Shaping a minibinder for an N-acetylglutamate synthase

The target is a GNAT-family N-acetylglutamate synthase from Chryseobacterium vrystaatense. The site is built largely from loops, with aromatic and aliphatic side chains set among charged ones.

Target sequence: MKKHEDITISMVRDCHLGEVLPYVLEFRRQLFPLLDPSIVPKDLVNFEQNYLQSSTGAFLQARTHKDELIGVIGMMPYDYRFPHLTIDQSTTVEVARLFVDPGYRRTGIASRLFQELVRTAEQKNIKRLYLHTHPFLKGAYEYWLKHNFKLLRYCSEANYETLHMELMISADK

The starting minibinder has 64 residues and three helices: MTQEEIKKAGEYFNNNFDGFFDKPDDELQELFGIFNKAMKDEKLTEEEIKRAEELLKKMKGIKF

The predicted pose of the binder on its target:
């Protein structure tokens, strides 16, 4: 007899790294098959520093009852690399690496991952979630608007256009 | 565009979260392929440089 599958969302710790990091890299390879998988993104090269050891960083995982990894999301300290963004000194993290297995899309797992990330940010006294996306990534802007992000700034850079978005986390509410 | 500018664009994309759940369309995949060559310091042909410029221009002005 087959039961409904329960999905558990939890913090990624050092003991999970051997499965989580390859999962993120394989998902990236599937999305972008023409990219060289040996060229690892900077945040993933320094995964432990950015997501696990930082006081404001976190990385979450979604797993089935059979312990199968099916989704992730992370946040890391924002590095203020975009100086034209006039962001105050409120504690800010950058949201990154939201991935959900295709077979689990449209089941609410992505929203659950994000909601848990917000709760984690609240517990860490984080005041702002920052992310950026692009108009050419169809659906991404609307997705983050649905999660109450607001457009902070639209920039038309020499190489491509960037949508900088923020979600303020209220300390009084 | 120069090949160095294309390489820097590729590095920017490689290091950022895209938040996209569906596979990119064929043109975006083609652009990423050209970025990959530049990031590996493989010499781009004049055709590849021109194509990357065309694809990047198409991405400007997309309504959001």
């Amino acid at each position: 007899m087959k039961k409904h599958e329960d999905i558990t969302i939890s913090m990624v710790r050092d003991c999970h790294l051997g499965e989580v990091l390859p999962y993120v890299l394989e998902f990236r390879r599937q999305l972008f098959p023409l990219l060289d998988p040996s060229i690892v993104p900077k945040d993933l090269v320094n995964f432990e520093q950015n997501y696990l050891q930082s006081s404001t960083g976190a990385f979450l995982q979604a797993r089935t009852h059979k312990d199968e990894l099916i989704g992730v999301i992370g946040m890391m300290p924002y590095d203020y690399r975009f100086p034209h963004l006039t962001i105050d000194q409120s504690t800010t993290v950058e949201v990154a690496r939201l991935f959900v297995d295709p077979g689990y899309r449209r089941t609410g797992i992505a929203s659950r991952l994000f909601q848990e990330l917000v709760r984690t940010a609240e517990q860490k006294n984080i005041k702002r979630l920052y992310l950026h996306t692009h108009p050419f990534l169809k659906g991404a802007y609307e997705y983050w608007l649905k999660h109450n992000f607001k457009l902070l700034r639209y920039c038309s850079e020499a190489n491509y256009e960037t949508l900088h978005m923020e979600l303020m986390i209220s300390a009084d509410k | 565009m120069t090949q160095e500018e294309i390489k820097k664009a590729g590095e920017y994309f490689n290091n950022n979260f895209d938040g996209f759940f569906d596979k990119p369309d064929d043109e975006l995949q083609e652009l990423f392929g050209i970025f990959n060559k530049a990031m590996k310091d493989e010499k781009l042909t004049e055709e590849e440089i021109k194509r990357a410029e065309e694809l990047l221009k198409k991405m400007k002005g997309i309504k959001f």

Every structure and binding outcome described here is computed, not measured. Each step makes substitutions in the baseline, the best binder so far.

What does p.Phe17Tyr do in the loop after helix 1? The score is about level, so the baseline stays. Phenylalanine only grazes target Arg97, while tyrosine rests against target Phe32, Phe136 and Leu137, added contacts that bring no clear benefit.

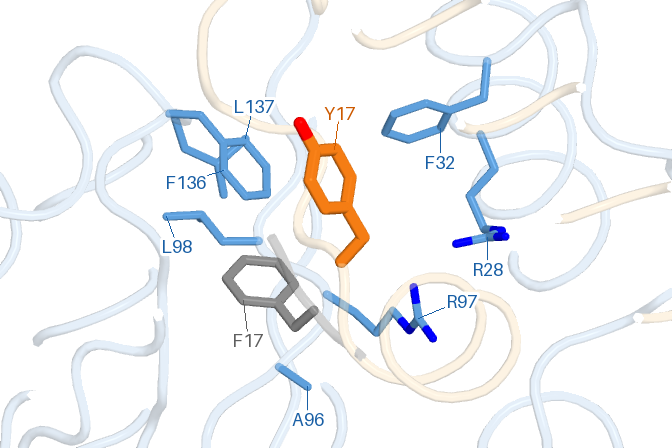
p.Phe17Tyr, with the old side chain gray, the new one orange, and target residues including Phe32, Phe136 and Leu137 blue. The close-ups each come from a single predicted structure, whose polar contacts are dashed; a bond that most other predictions lack is treated as absent in the text.

How do p.Asn16Gln in helix 1 and p.Gln29Asn in helix 2 fare together? The modelled interaction gets weaker. Binder Asn16 hydrogen-bonds to target Arg81 and touches target His132, and binder Gln29 meets target Pro33. The variant has no reliable placement. Both amides change length, so reach may matter at either position.

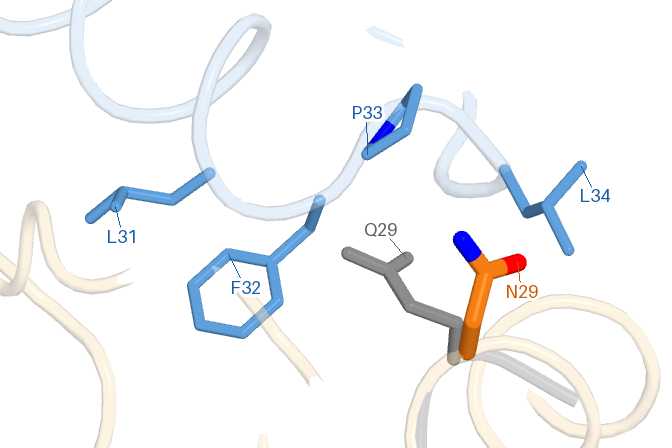
p.Gln29Asn, laid onto the earlier design's pose, near target Leu31 and Pro33.

What about p.Asn16Thr alone? It is inferior by the score, and its pose is uncertain. Threonine's short, branched side chain probably cannot reproduce the amide's hydrogen bond to target Arg81.

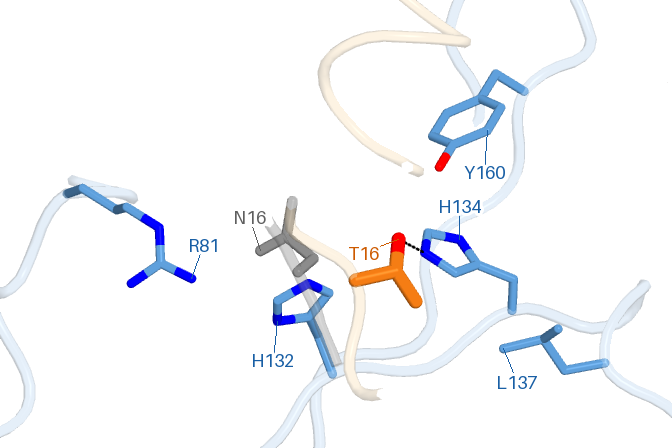
p.Asn16Thr with target Arg81 and His132.

What follows from p.Glu5Leu in helix 1 with p.Phe20Tyr in the first loop? The modelled interaction gets much weaker, with no dependable pose. Binder Glu5 has no steady partner, while binder Phe20 touches target Leu137. A buried hydroxyl or an exposed leucine could be costly, but the pair cannot be separated.

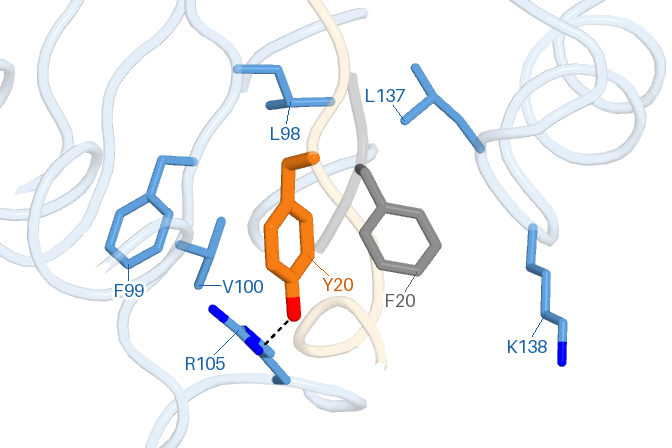
p.Phe20Tyr with target Leu98 and Leu137.

How does helix 3 take p.Gly61Pro? The variant is inferior by the score and cannot be placed confidently. Glycine only brushes target Glu161, so the likelier cause is proline's rigid ring distorting the end of the helix.

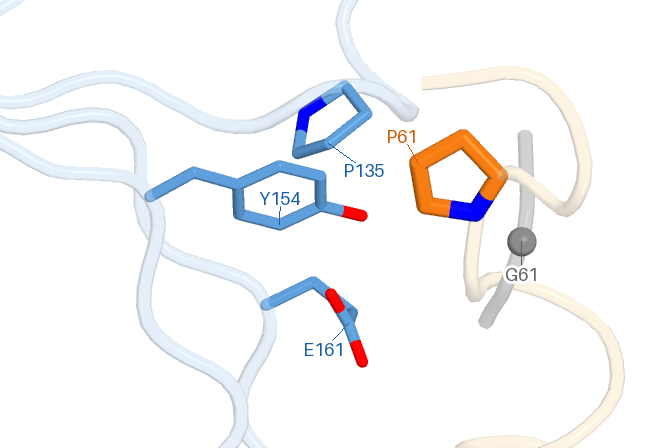
p.Gly61Pro near target Pro135 and Glu161.

And p.Lys60Tyr, next door? The modelled interaction weakens. Lysine lies against target Glu161, whereas the tyrosine variant finds no trustworthy pose. Losing a positive charge beside an acid is a plausible reason.

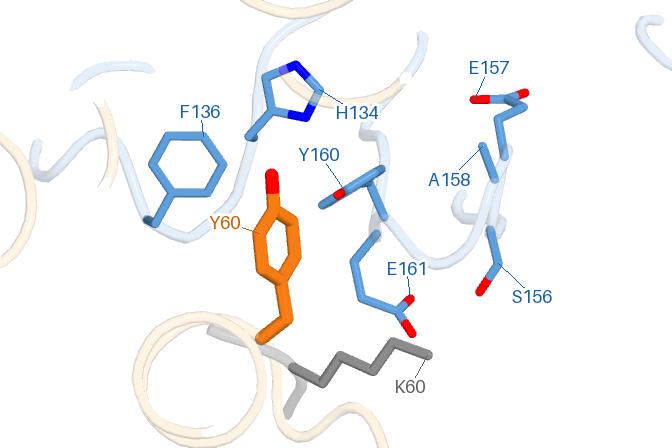
p.Lys60Tyr with target Ser156 and Glu161.

What happens with p.Phe32His in helix 2? The score hardly moves, and the baseline stands. The binder's phenylalanine touches target Phe32 and Leu35; the smaller, more polar histidine keeps only the former. New contacts from binder Tyr12 and Phe13 may compensate.

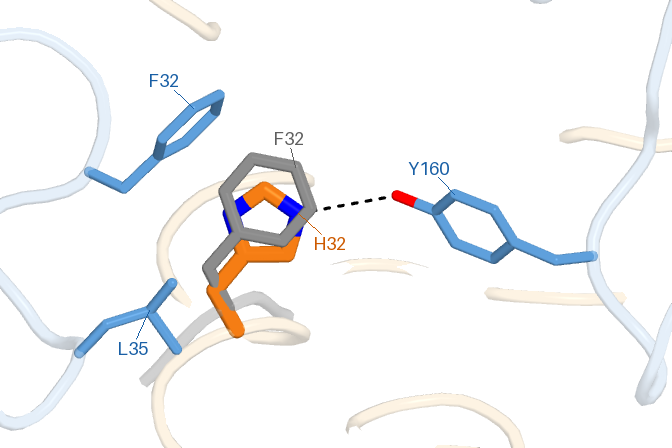
p.Phe32His with target Phe32 and Leu35.

What comes of p.Asp18Asn in the first loop? The modelled interaction is essentially unchanged, so the substitution is set aside. Aspartate skims target Leu137. Asparagine, which can donate hydrogen bonds, engages the backbone of target Val95 and Arg97 and touches target Ala96, without evident reward.

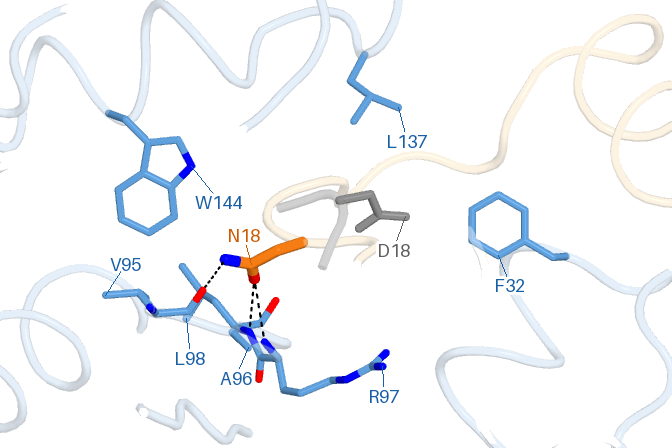
p.Asp18Asn with target Val95, Ala96 and Arg97.

How does p.Leu28Ile in helix 2 fare? It is far superior by the score and becomes the baseline. Both isomers sit against target Phe136, but binder Phe32 now joins them, and binder Lys23 reaches target Leu31. Branching closer to the backbone may settle the helix more snugly around the target's ring.

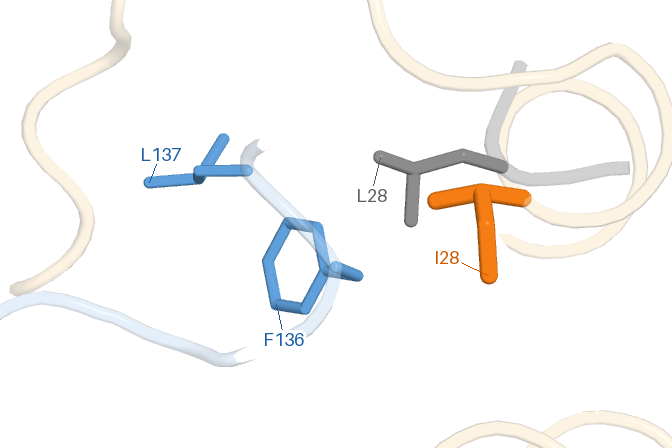
p.Leu28Ile with target Phe136 and Leu137.

What does p.Lys60Leu do in helix 3? The modelled interaction gets much weaker. Leucine still meets target Glu161 and adds target Tyr160, but binder Ile62 loses target Pro135 and Phe136, and binder Phe32 also leaves that ring. The lysine's charge may help hold this end of the binder in place.

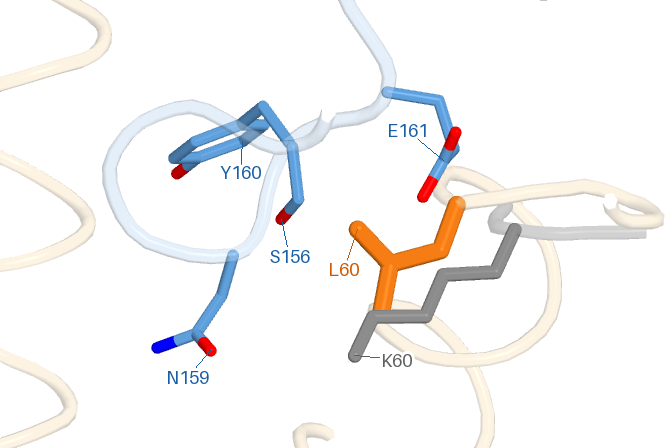
p.Lys60Leu with target Tyr160 and Glu161.

What about p.Phe21Leu in the first loop with p.Gln29Asp in helix 2? The pair is far inferior by the score. Leucine keeps target Leu98 and Phe99 but gives up the ring's packing against target Val100, Arg105 and Ala110. Aspartate stays by target Pro33 and gains Leu34, but loses glutamine's hydrogen bond to the target Leu31 backbone. An underfilled pocket and a missing donor could both contribute.

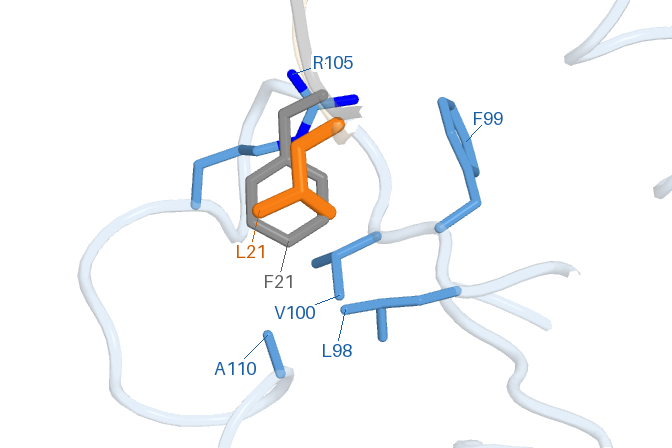
p.Phe21Leu with target Leu98, Val100 and Ala110.

How do p.Tyr12Val in helix 1 and p.Phe64Met at the C-terminus combine? The modelled interaction weakens greatly, leaving the pose unresolved. In the baseline, binder Tyr12 leans on target Tyr160, and binder Phe64 nestles among target Pro135, Tyr141, Tyr154 and Leu163. Either lost ring could be responsible.

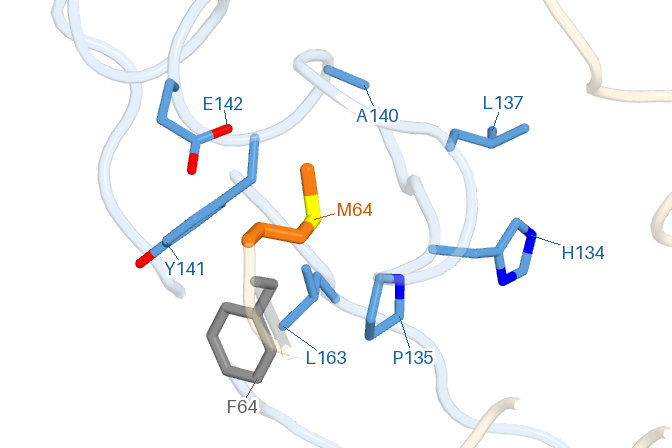
p.Phe64Met with target Pro135, Tyr141 and Leu163.

What results from p.Lys60Trp with p.Phe64Ile? This variant is inferior by the score. Tryptophan retains target Glu161 and adds Asn159, isoleucine keeps phenylalanine's partners, and binder Asn36 loses a hydrogen bond to the target Leu34 backbone. Earlier steps make the missing lysine the likelier culprit, though it is not isolated here.

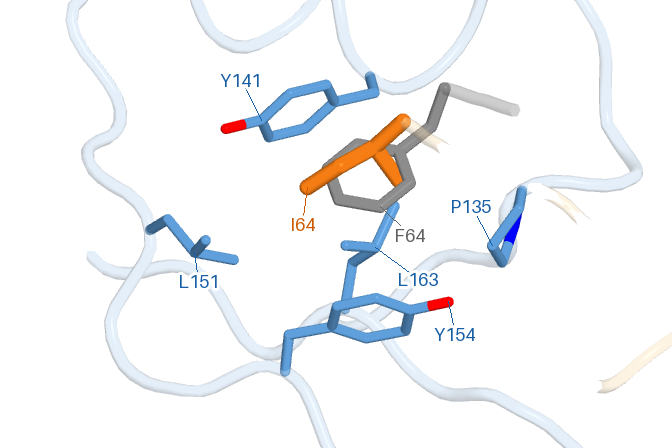
p.Phe64Ile with target Pro135, Tyr141 and Tyr154.

What does p.Met39Ile do in helix 2? The modelled interaction gets stronger, and the substitution is carried forward. Methionine grazes target Leu35 and Ile39, whereas isoleucine has no lasting target contact, and some packing elsewhere disappears. The contacts do not explain this gain.

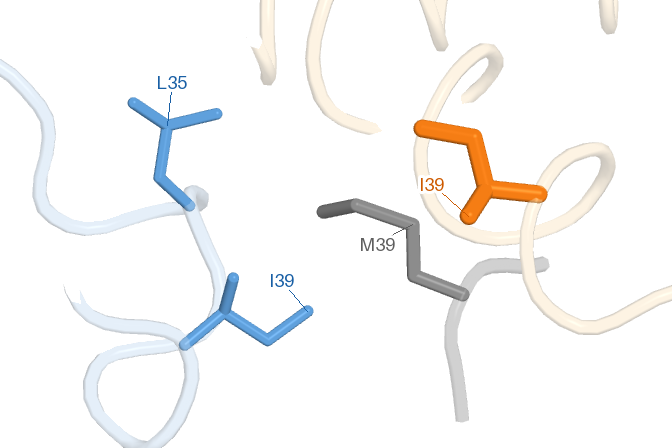
p.Met39Ile near target Leu35 and Ile39.

How about p.Phe17Ile in the first loop with p.Met59Leu in helix 3? Together they are superior by the score, and both enter the baseline. Isoleucine keeps the contacts phenylalanine by now makes with target Arg28, Phe32, His134 and Phe136, but drops target Leu137, as does binder Phe20. Leucine keeps target Phe136 and leaves Glu161. Compact side chains may fit better around that ring, though neither earns separate credit.

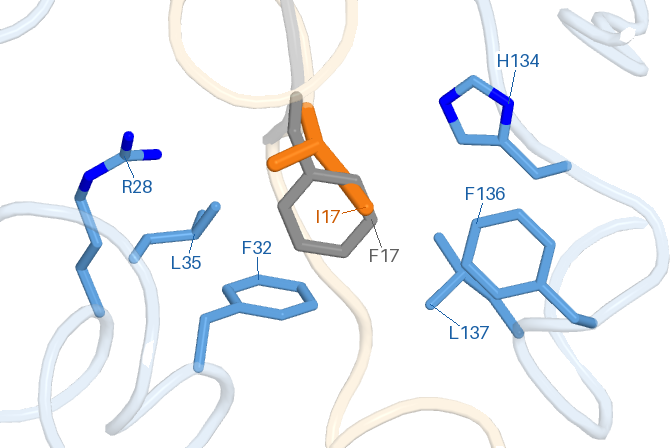
p.Phe17Ile with target Phe32, His134 and Phe136.

What follows from p.Asn16Asp with p.Phe21Trp? The modelled interaction gets weaker. Aspartate turns the hydrogen bond to target Arg81 into a salt bridge, while tryptophan loses target Val100. Binder Asp22 also loses its salt bridge to target Arg105, and binder Ile17 its backbone hydrogen bond to target Arg28. Either substitution may be displacing the loop.

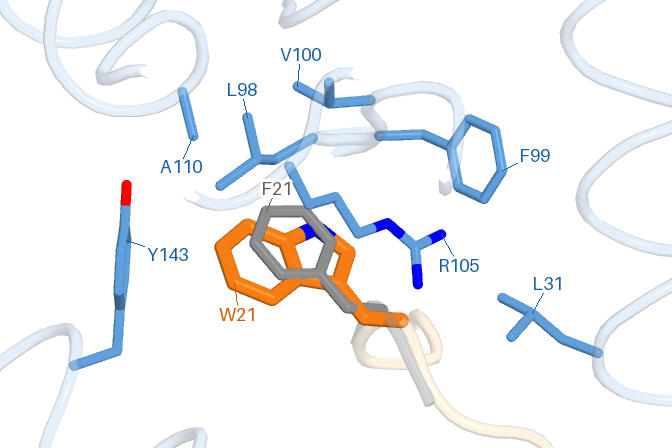
p.Phe21Trp with target Leu98, Val100 and Arg105.

How does p.Phe32Gly fare with p.Phe64Tyr? The score is about the same, and neither is kept. Glycine gives up packing against target Phe32, Leu35 and Phe136, merely skimming target Leu34 and Leu35, while tyrosine preserves the terminal contacts. The helix 2 ring seems dispensable, unless the tyrosine masks its loss.

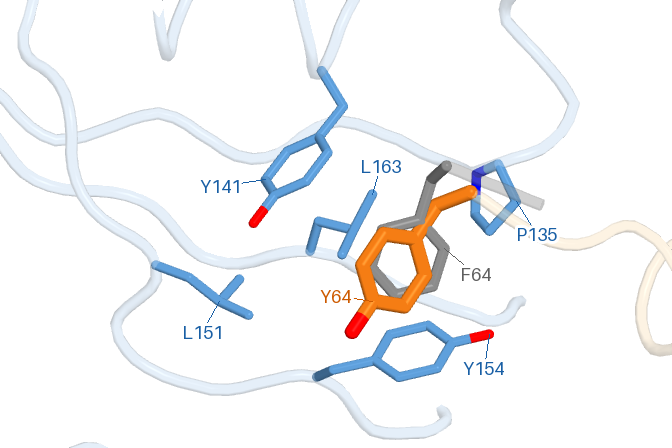
p.Phe64Tyr with target Tyr141, Tyr154 and Leu163.

What happens with p.Phe21Glu and p.Phe64Lys? The modelled interaction becomes far weaker. Of the loop ring's partners, glutamate retains only target Arg105, and lysine makes no steady contact with the terminal pocket. Both sites are largely nonpolar and probably cannot repay the cost of stripping water from a charge.

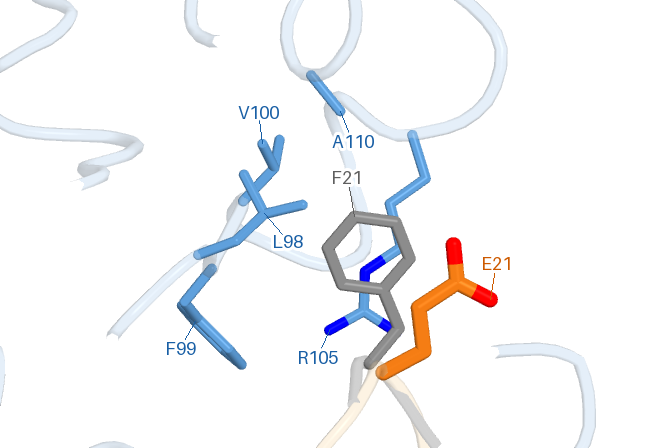
p.Phe21Glu with target Leu98, Phe99 and Arg105.

And p.Leu56Gln in helix 3 with p.Phe64Ile? The result is roughly even by the score, so the baseline holds. Leucine touches target Asn159; glutamine hydrogen-bonds to that residue's backbone and meets target Tyr160. Isoleucine again keeps the terminal contacts, suggesting that this pocket does not demand a ring.

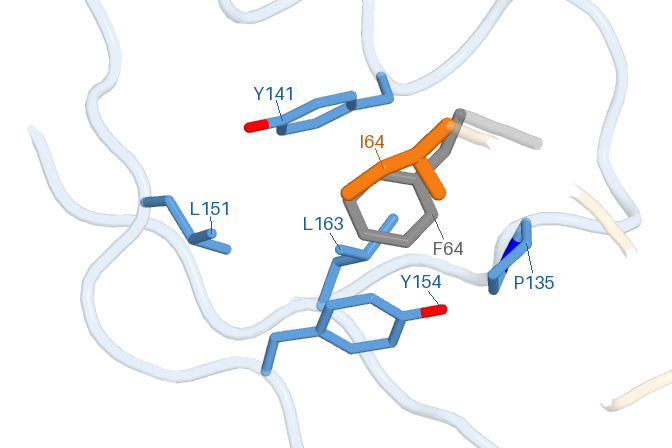
p.Phe64Ile with target Pro135, Tyr154 and Leu163.

The best design carries p.Phe17Ile, p.Leu28Ile, p.Met39Ile and p.Met59Leu. It is far superior to the start by the score, and its interface is predicted with confidence.

Final sequence: MTQEEIKKAGEYFNNNIDGFFDKPDDEIQELFGIFNKAIKDEKLTEEEIKRAEELLKKLKGIKF

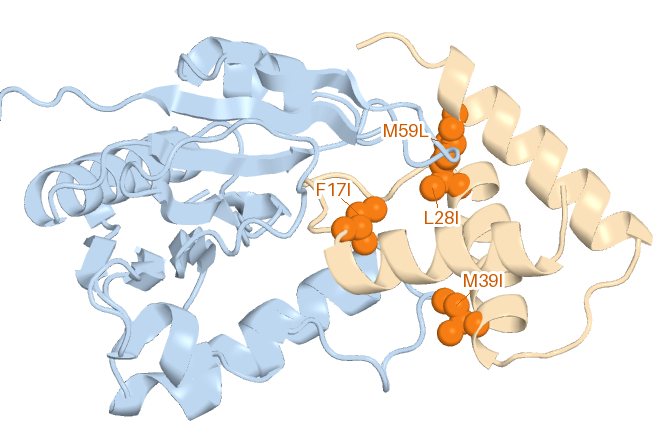
The final complex, with the target pale blue, the binder pale orange, and side chains that differ from the start as orange spheres.

The predictions favor a binder that surrounds target Phe136 with hydrophobic side chains, notably the branched Ile28, Ile17 and Leu59. Of these, only Ile28 is shown to help on its own. Binder Ile39 helps too, without steady target contact. Two further pockets appear to want nonpolar filling: phenylalanine at binder position 21, against target Leu98, Phe99 and Val100, and phenylalanine at position 64, against target Tyr141 and Tyr154, where tyrosine or isoleucine also seems tolerated.

Among polar residues, the predictions favor keeping binder Asn16 by target Arg81, binder Lys60 by target Glu161, and probably binder Gln29 by the target Leu31 backbone. They argue against charges in the two pockets, hydrophobic replacements for Lys60 and proline at binder position 61. On the evidence of paired substitutions only, they also discourage altering the rings of binder Phe20 and Phe21.